The binder, a nanobody, covered a surface of the bacterial protein YffB made up of a strand, two helical stretches and the loops beside them. This surface offered a mix of hydrophobic side chains, charged groups and exposed backbone.

Target sequence: MTQIFGIKNCDTIKKAKKWLDENQVEYTFHDYRVDGLDRNWLEKTESQLGWEKLLNQRGTTFRQLSDEQKHNLDRESAIELMLSAPAMIKRPVLIHNEQYFLGFKPADYEVIFNS

Starting binder sequence: EVQLVESGGRLVRTGGSLRLSCAASGRTDNVMFMGWFRQAPGKEREVVAAILLSGGRYWHADFVKGRFTISRDNAKNTVYLQMNSLKPEDTAVYYCAADRGGFLTEGYDYWGQGTQVTVSS

All structures and binding outcomes here were computed, not measured. Residues are numbered sequentially along each chain, without an antibody numbering scheme. Each step mutated the parent, meaning the best design up to that point, and was compared with it.

## Step 1: M32->R

With M32->R in CDR1, the binder ranked far above the parent in predicted binding. Both side chains lay against target Q99, so that contact did not explain the gain. Elsewhere, binder R57 gained a hydrogen bond to the backbone of target V111, and binder W59 and R100 met target A107 and Q48 respectively, while binder G107 lost its bond to target K53. The mutation was carried forward.

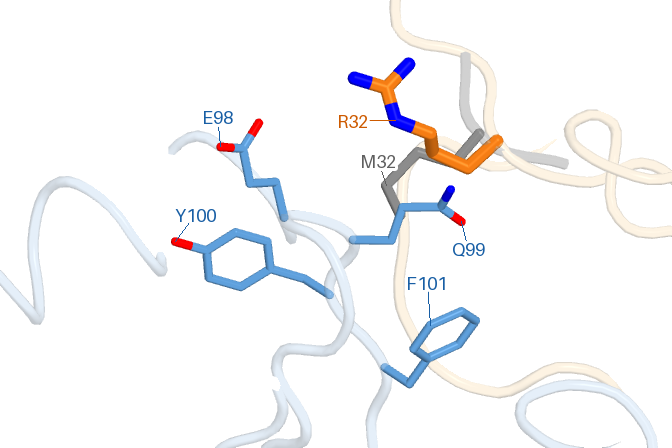
M32->R beside target E98, Q99, Y100 and F101, with the old side chain gray, the new one orange and target residues blue. In every panel, a dashed line is a polar contact in that particular model; some don't hold up in repeat predictions, and the text doesn't count them.

## Step 2: R32->K and E106->G

R32->K and E106->G, applied together, yielded a much looser predicted binder. In the parent, R32 rested on target Q99, while E106 in CDR3 had no steady partner. The variant could not be placed reliably on the target, and neither mutation could be blamed alone. The parent was kept.

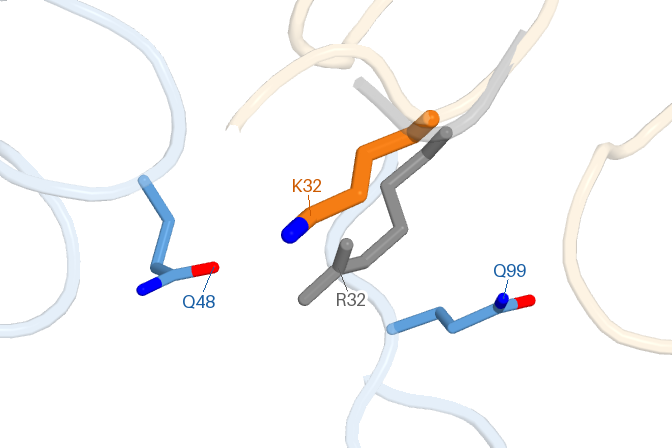
R32->K near target Q48 and Q99.

## Step 3: G102->P

Modeling suggested that G102->P in CDR3 greatly loosened binding. The glycine had formed backbone-to-backbone hydrogen bonds with Y100 and L102 of the target strand, whereas the variant had no dependable pose. Proline lacks an amide hydrogen and restricts the backbone, which may have prevented that pairing. Glycine stayed.

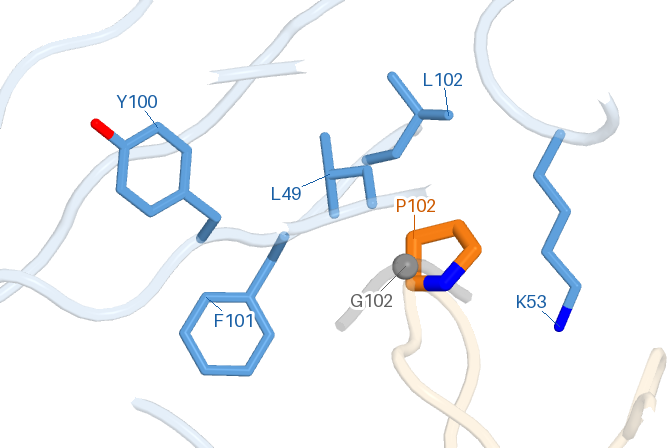
G102->P near target Y100, F101 and L102.

## Step 4: L104->A

Variant L104->A, in CDR3, showed a large loss in predicted affinity. Leucine had nestled against D108, V111 and I112 on a target helix. Alanine was probably too short to cover this patch, although its complex was too uncertain to confirm that. The mutation was dropped.

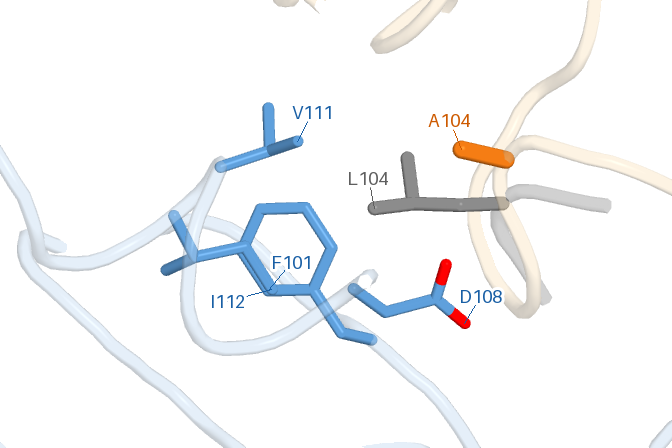
L104->A beside target F101, D108, V111 and I112.

## Step 5: G102->Y

With G102->Y in place, the target was predicted to be engaged far worse than by the parent. No trustworthy pose replaced the glycine's pairing with target Y100 and L102. Since both proline and tyrosine fared badly, the loop probably needed glycine's small size or flexibility here, and glycine was retained.

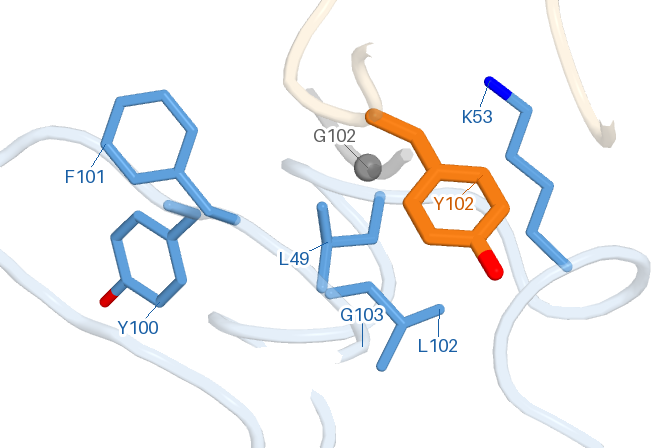
G102->Y near target K53 and Y100 through G103.

## Step 6: G107->L

With G107->L in CDR3, the binder fell far below the parent in predicted binding. The glycine had only grazed target K53, and the variant's placement was unresolved. So light a contact explained little, though leucine may have crowded or reshaped the loop. The parent stood.

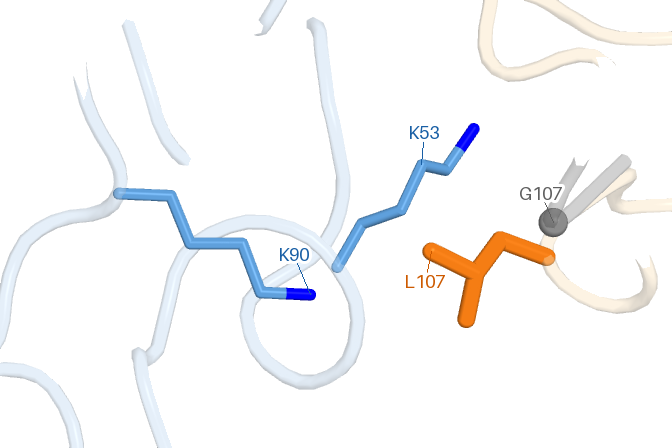
G107->L laid onto the parent's pose, near target K53 and K90.

## Step 7: F103->N

F103->N in CDR3 yielded a looser predicted binder. Phenylalanine had leaned on target K90, L102 and G103, whereas asparagine merely brushed target L102, K105 and D108. A new salt bridge from binder E106 to target K105 apparently did not compensate for a side chain that gave up packing and made no hydrogen bond to the target. Asparagine was not kept.

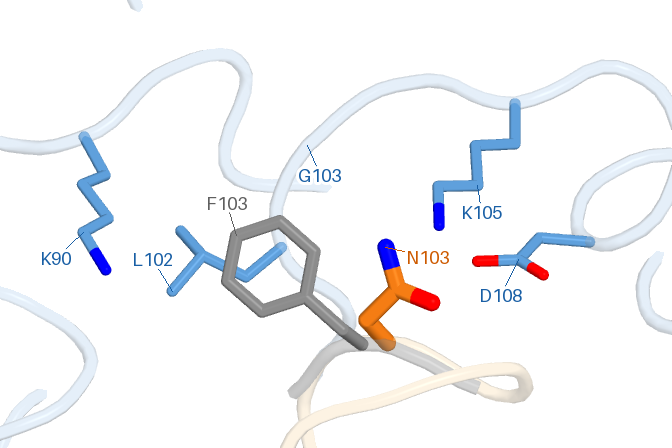
F103->N among target K90, L102, G103, K105 and D108.

## Step 8: F103->S

The modeled complex suggested that F103->S greatly tightened binding. Serine also gave up the ring's packing, but it hydrogen-bonded to target D108, so its short hydroxyl side chain seemed to fit where asparagine's amide had not. In the binder's CDR1, N30 gained contacts with target S47 and Q48, and R32 bonded to Q48, although binder W59 and R100 lost packing. This variant became the parent.

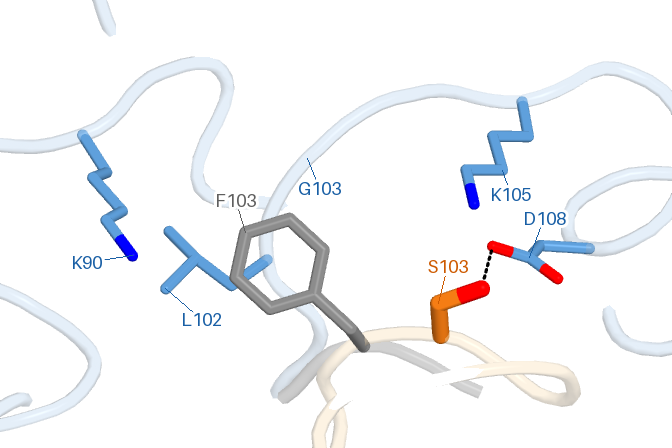
F103->S among target K90, L102, G103, K105 and D108.

## Step 9: S54->I and L104->F

The variant with S54->I in CDR2 and L104->F showed a loss in predicted affinity. Isoleucine pressed on target Q99, which serine had hardly reached. Phenylalanine kept leucine's contacts with target D108 and V111 and added A107, but binder F33 lost target I112. The added bulk may have disturbed the fit, though the mutations were not tested separately. Both were discarded.

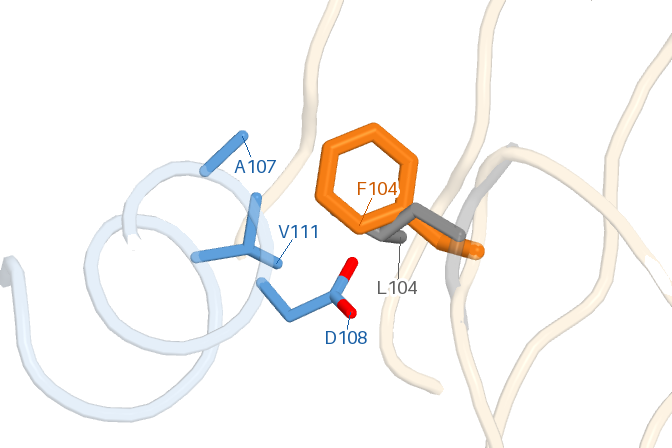
L104->F beside target A107, D108 and V111.

## Step 10: G101->L and S103->R

With G101->L and S103->R in CDR3, predicted engagement of the target was far worse. In the parent, G101 paired with the backbone of target L102, and S103 bonded to target D108. Either large side chain could have disrupted these close approaches, but no reliable complex emerged to show how. Neither was retained.

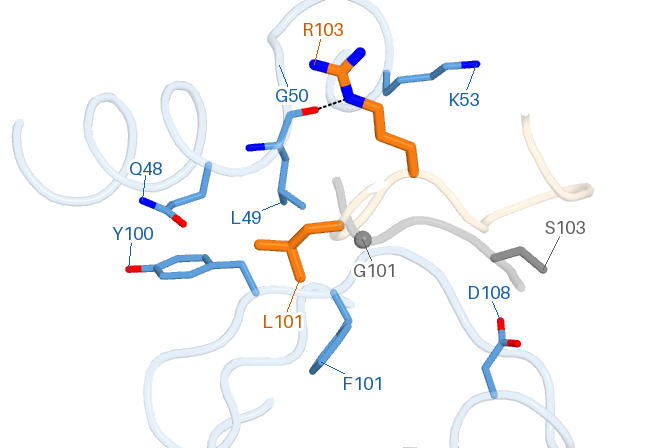
G101->L and S103->R near target L49, K53, Y100, F101 and D108.

## Step 11: G55->S and Y58->A

With G55->S and Y58->A in CDR2, the binder ranked above the parent in predicted binding. Position 55 had no steady target contact before or after, and position 58 only skimmed target V111 in both designs. The contacts thus explained neither the gain nor which mutation supplied it. Both were carried forward.

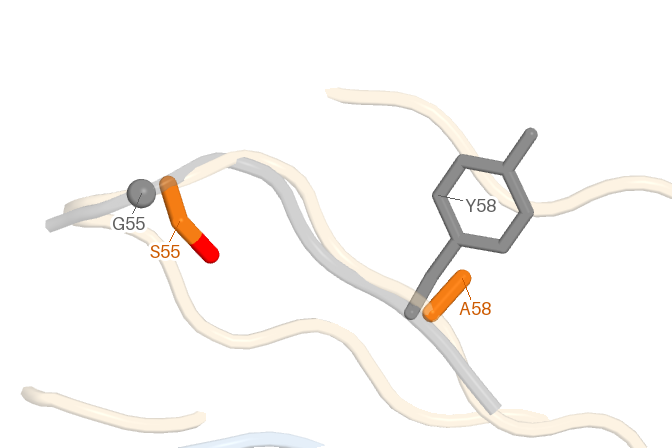
G55->S and Y58->A, with no target residue close enough to be drawn.

## Step 12: D99->R and G101->P

D99->R and G101->P, applied to CDR3, yielded a far looser predicted binder. Binder D99 had formed a salt bridge with target K53, and binder G101 a backbone bond with target L102. The variant's pose was uncertain, leaving charge repulsion and proline's constrained backbone as plausible causes. The parent was unchanged.

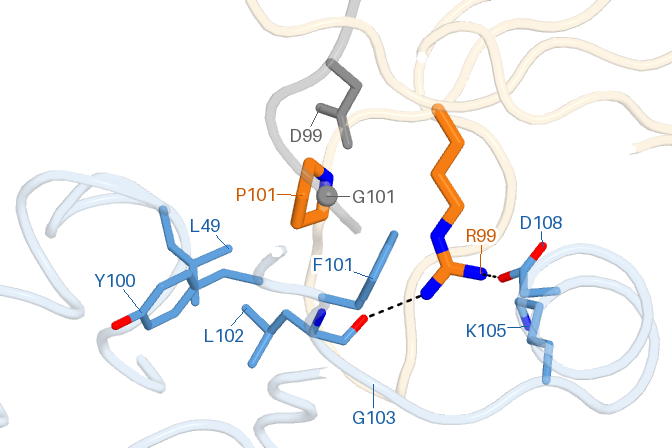
D99->R and G101->P near target L49, Y100, F101 and L102.

## Step 13: L104->R

The modeled complex suggested that L104->R greatly loosened binding. Arginine kept the backbone hydrogen bond to target D108, added a salt bridge to it and reached target A107, but no longer covered target V111. Binder R32 also lost its bond to the backbone of target Q48. The new charge pair apparently could not replace leucine's hydrophobic fit, and leucine stayed.

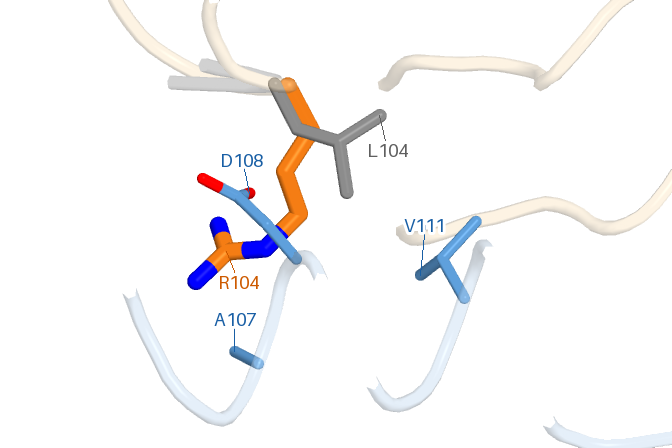
L104->R beside target A107, D108 and V111.

## Step 14: R57->K

Variant R57->K, in CDR2, showed essentially no change in predicted affinity. Arginine had hydrogen-bonded to the backbone of target V111, I112 and N114. Lysine lost those bonds but still lay along target V111 and S115, suggesting that a long, positive side chain sufficed. The parent kept its arginine.

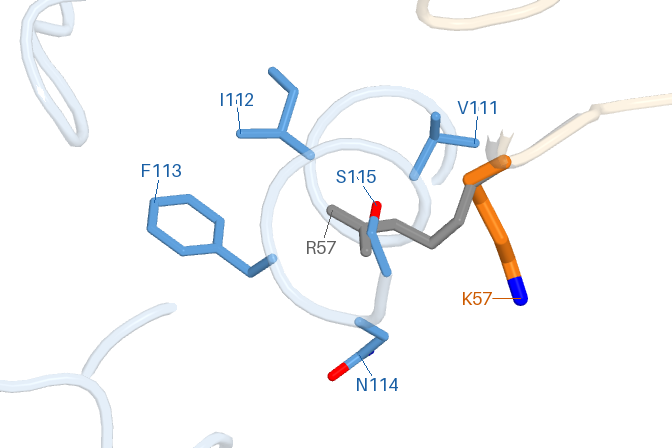
R57->K beside target V111 through S115.

## Step 15: R32->K and L104->P

With R32->K and L104->P in place, the target was predicted to be engaged worse than by the parent. Arginine had hydrogen-bonded to target Q48, Q99 and Y100, whereas lysine, with its single amino group, made only glancing contact with Q99. Proline still sat against target D108 and V111 but lacked the backbone bond to D108. Either loss could have mattered, and both mutations were dropped.

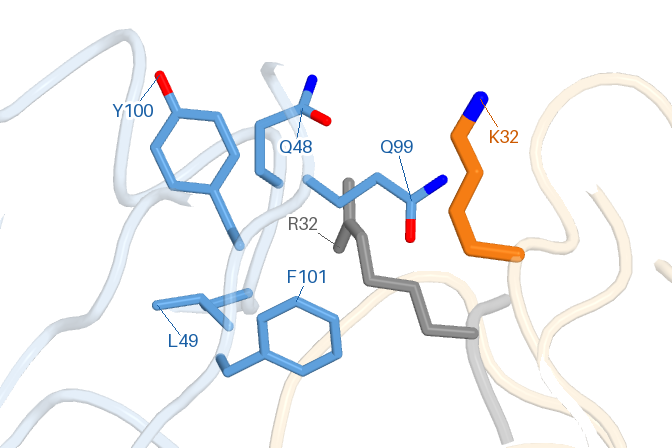
R32->K near target Q48, Q99, Y100 and F101.

## Step 16: D109->F

With D109->F in CDR3, the binder ranked below the parent in predicted binding. Aspartate had formed a salt bridge with target K53, while phenylalanine found no steady partner. Losing the charge pair probably contributed, as may the loss of binder N30's contacts with target S47 and Q48. Aspartate was retained.

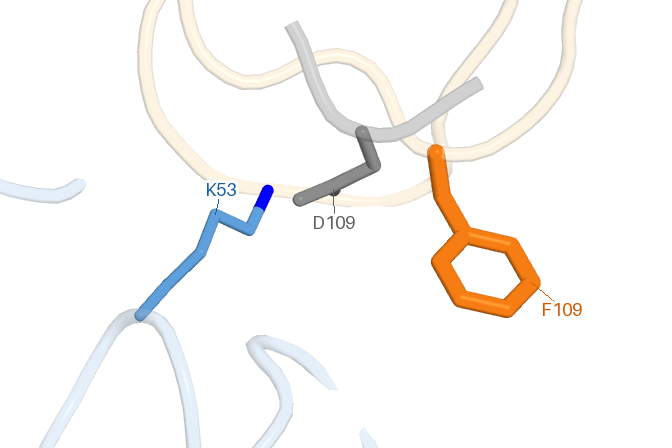
D109->F near target K53.

## Step 17: S103->D and T105->I

S103->D and T105->I, applied to CDR3, yielded a much looser predicted binder. Aspartate formed a salt bridge with target K105 but put a negative charge beside target D108, serine's former partner. Isoleucine lost threonine's faint contact with target K105, and binder R32 lost its bonds to the target backbone. Repulsion was a plausible but unisolated cause, and neither mutation was kept.

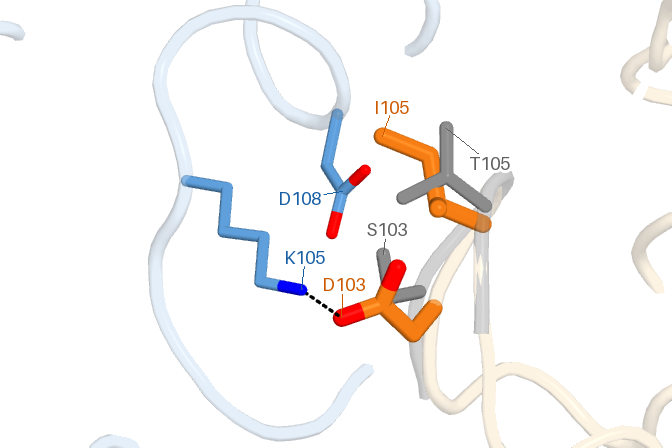
S103->D and T105->I beside target K105 and D108.

## The best design and what the target favored

The best design came from step 11 and carried M32->R, G55->S, Y58->A and F103->S. It ranked far above the start in predicted binding, and its interface was modeled with confidence.

Final binder sequence: EVQLVESGGRLVRTGGSLRLSCAASGRTDNVRFMGWFRQAPGKEREVVAAILLSSGRAWHADFVKGRFTISRDNAKNTVYLQMNSLKPEDTAVYYCAADRGGSLTEGYDYWGQGTQVTVSS

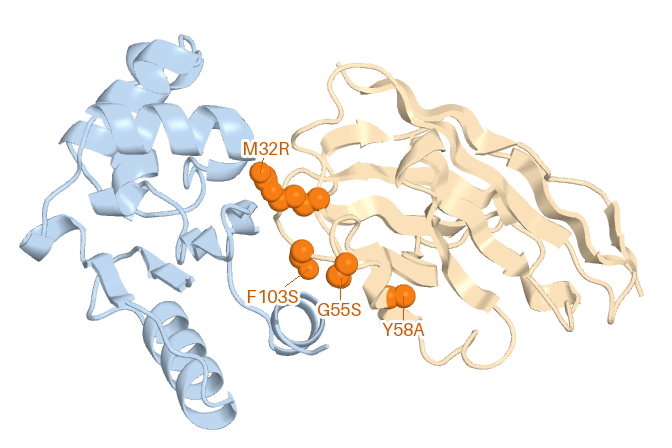
The whole final complex, with the target pale blue, the binder pale orange and the side chains that differ from the start as orange spheres.

The predictions favored arginine at binder position 32, where it could hydrogen-bond to target Q48, Q99 and Y100, and a small hydroxyl side chain at 103, facing target D108. At binder position 104 they favored leucine against target V111, part of a hydrophobic patch with target F101 and I112 that binder F33 and L52 also covered. Binder aspartates at 99 and 109 paired with target K53, though only 109 was tested alone. Binder position 57 accepted arginine or lysine, while S55 and A58 were supported only as a pair.

The predictions disfavored bulky residues or proline in place of the CDR3 glycines, most clearly at 102 and 107, since 101 was only changed alongside other positions. They also argued against shrinking or charging binder L104 and, less directly, against placing an acid beside target D108. Overall, they favored a CDR3 that lay close to the target strand, with small residues along the approach, leucine on the helix and acidic side chains facing target K53.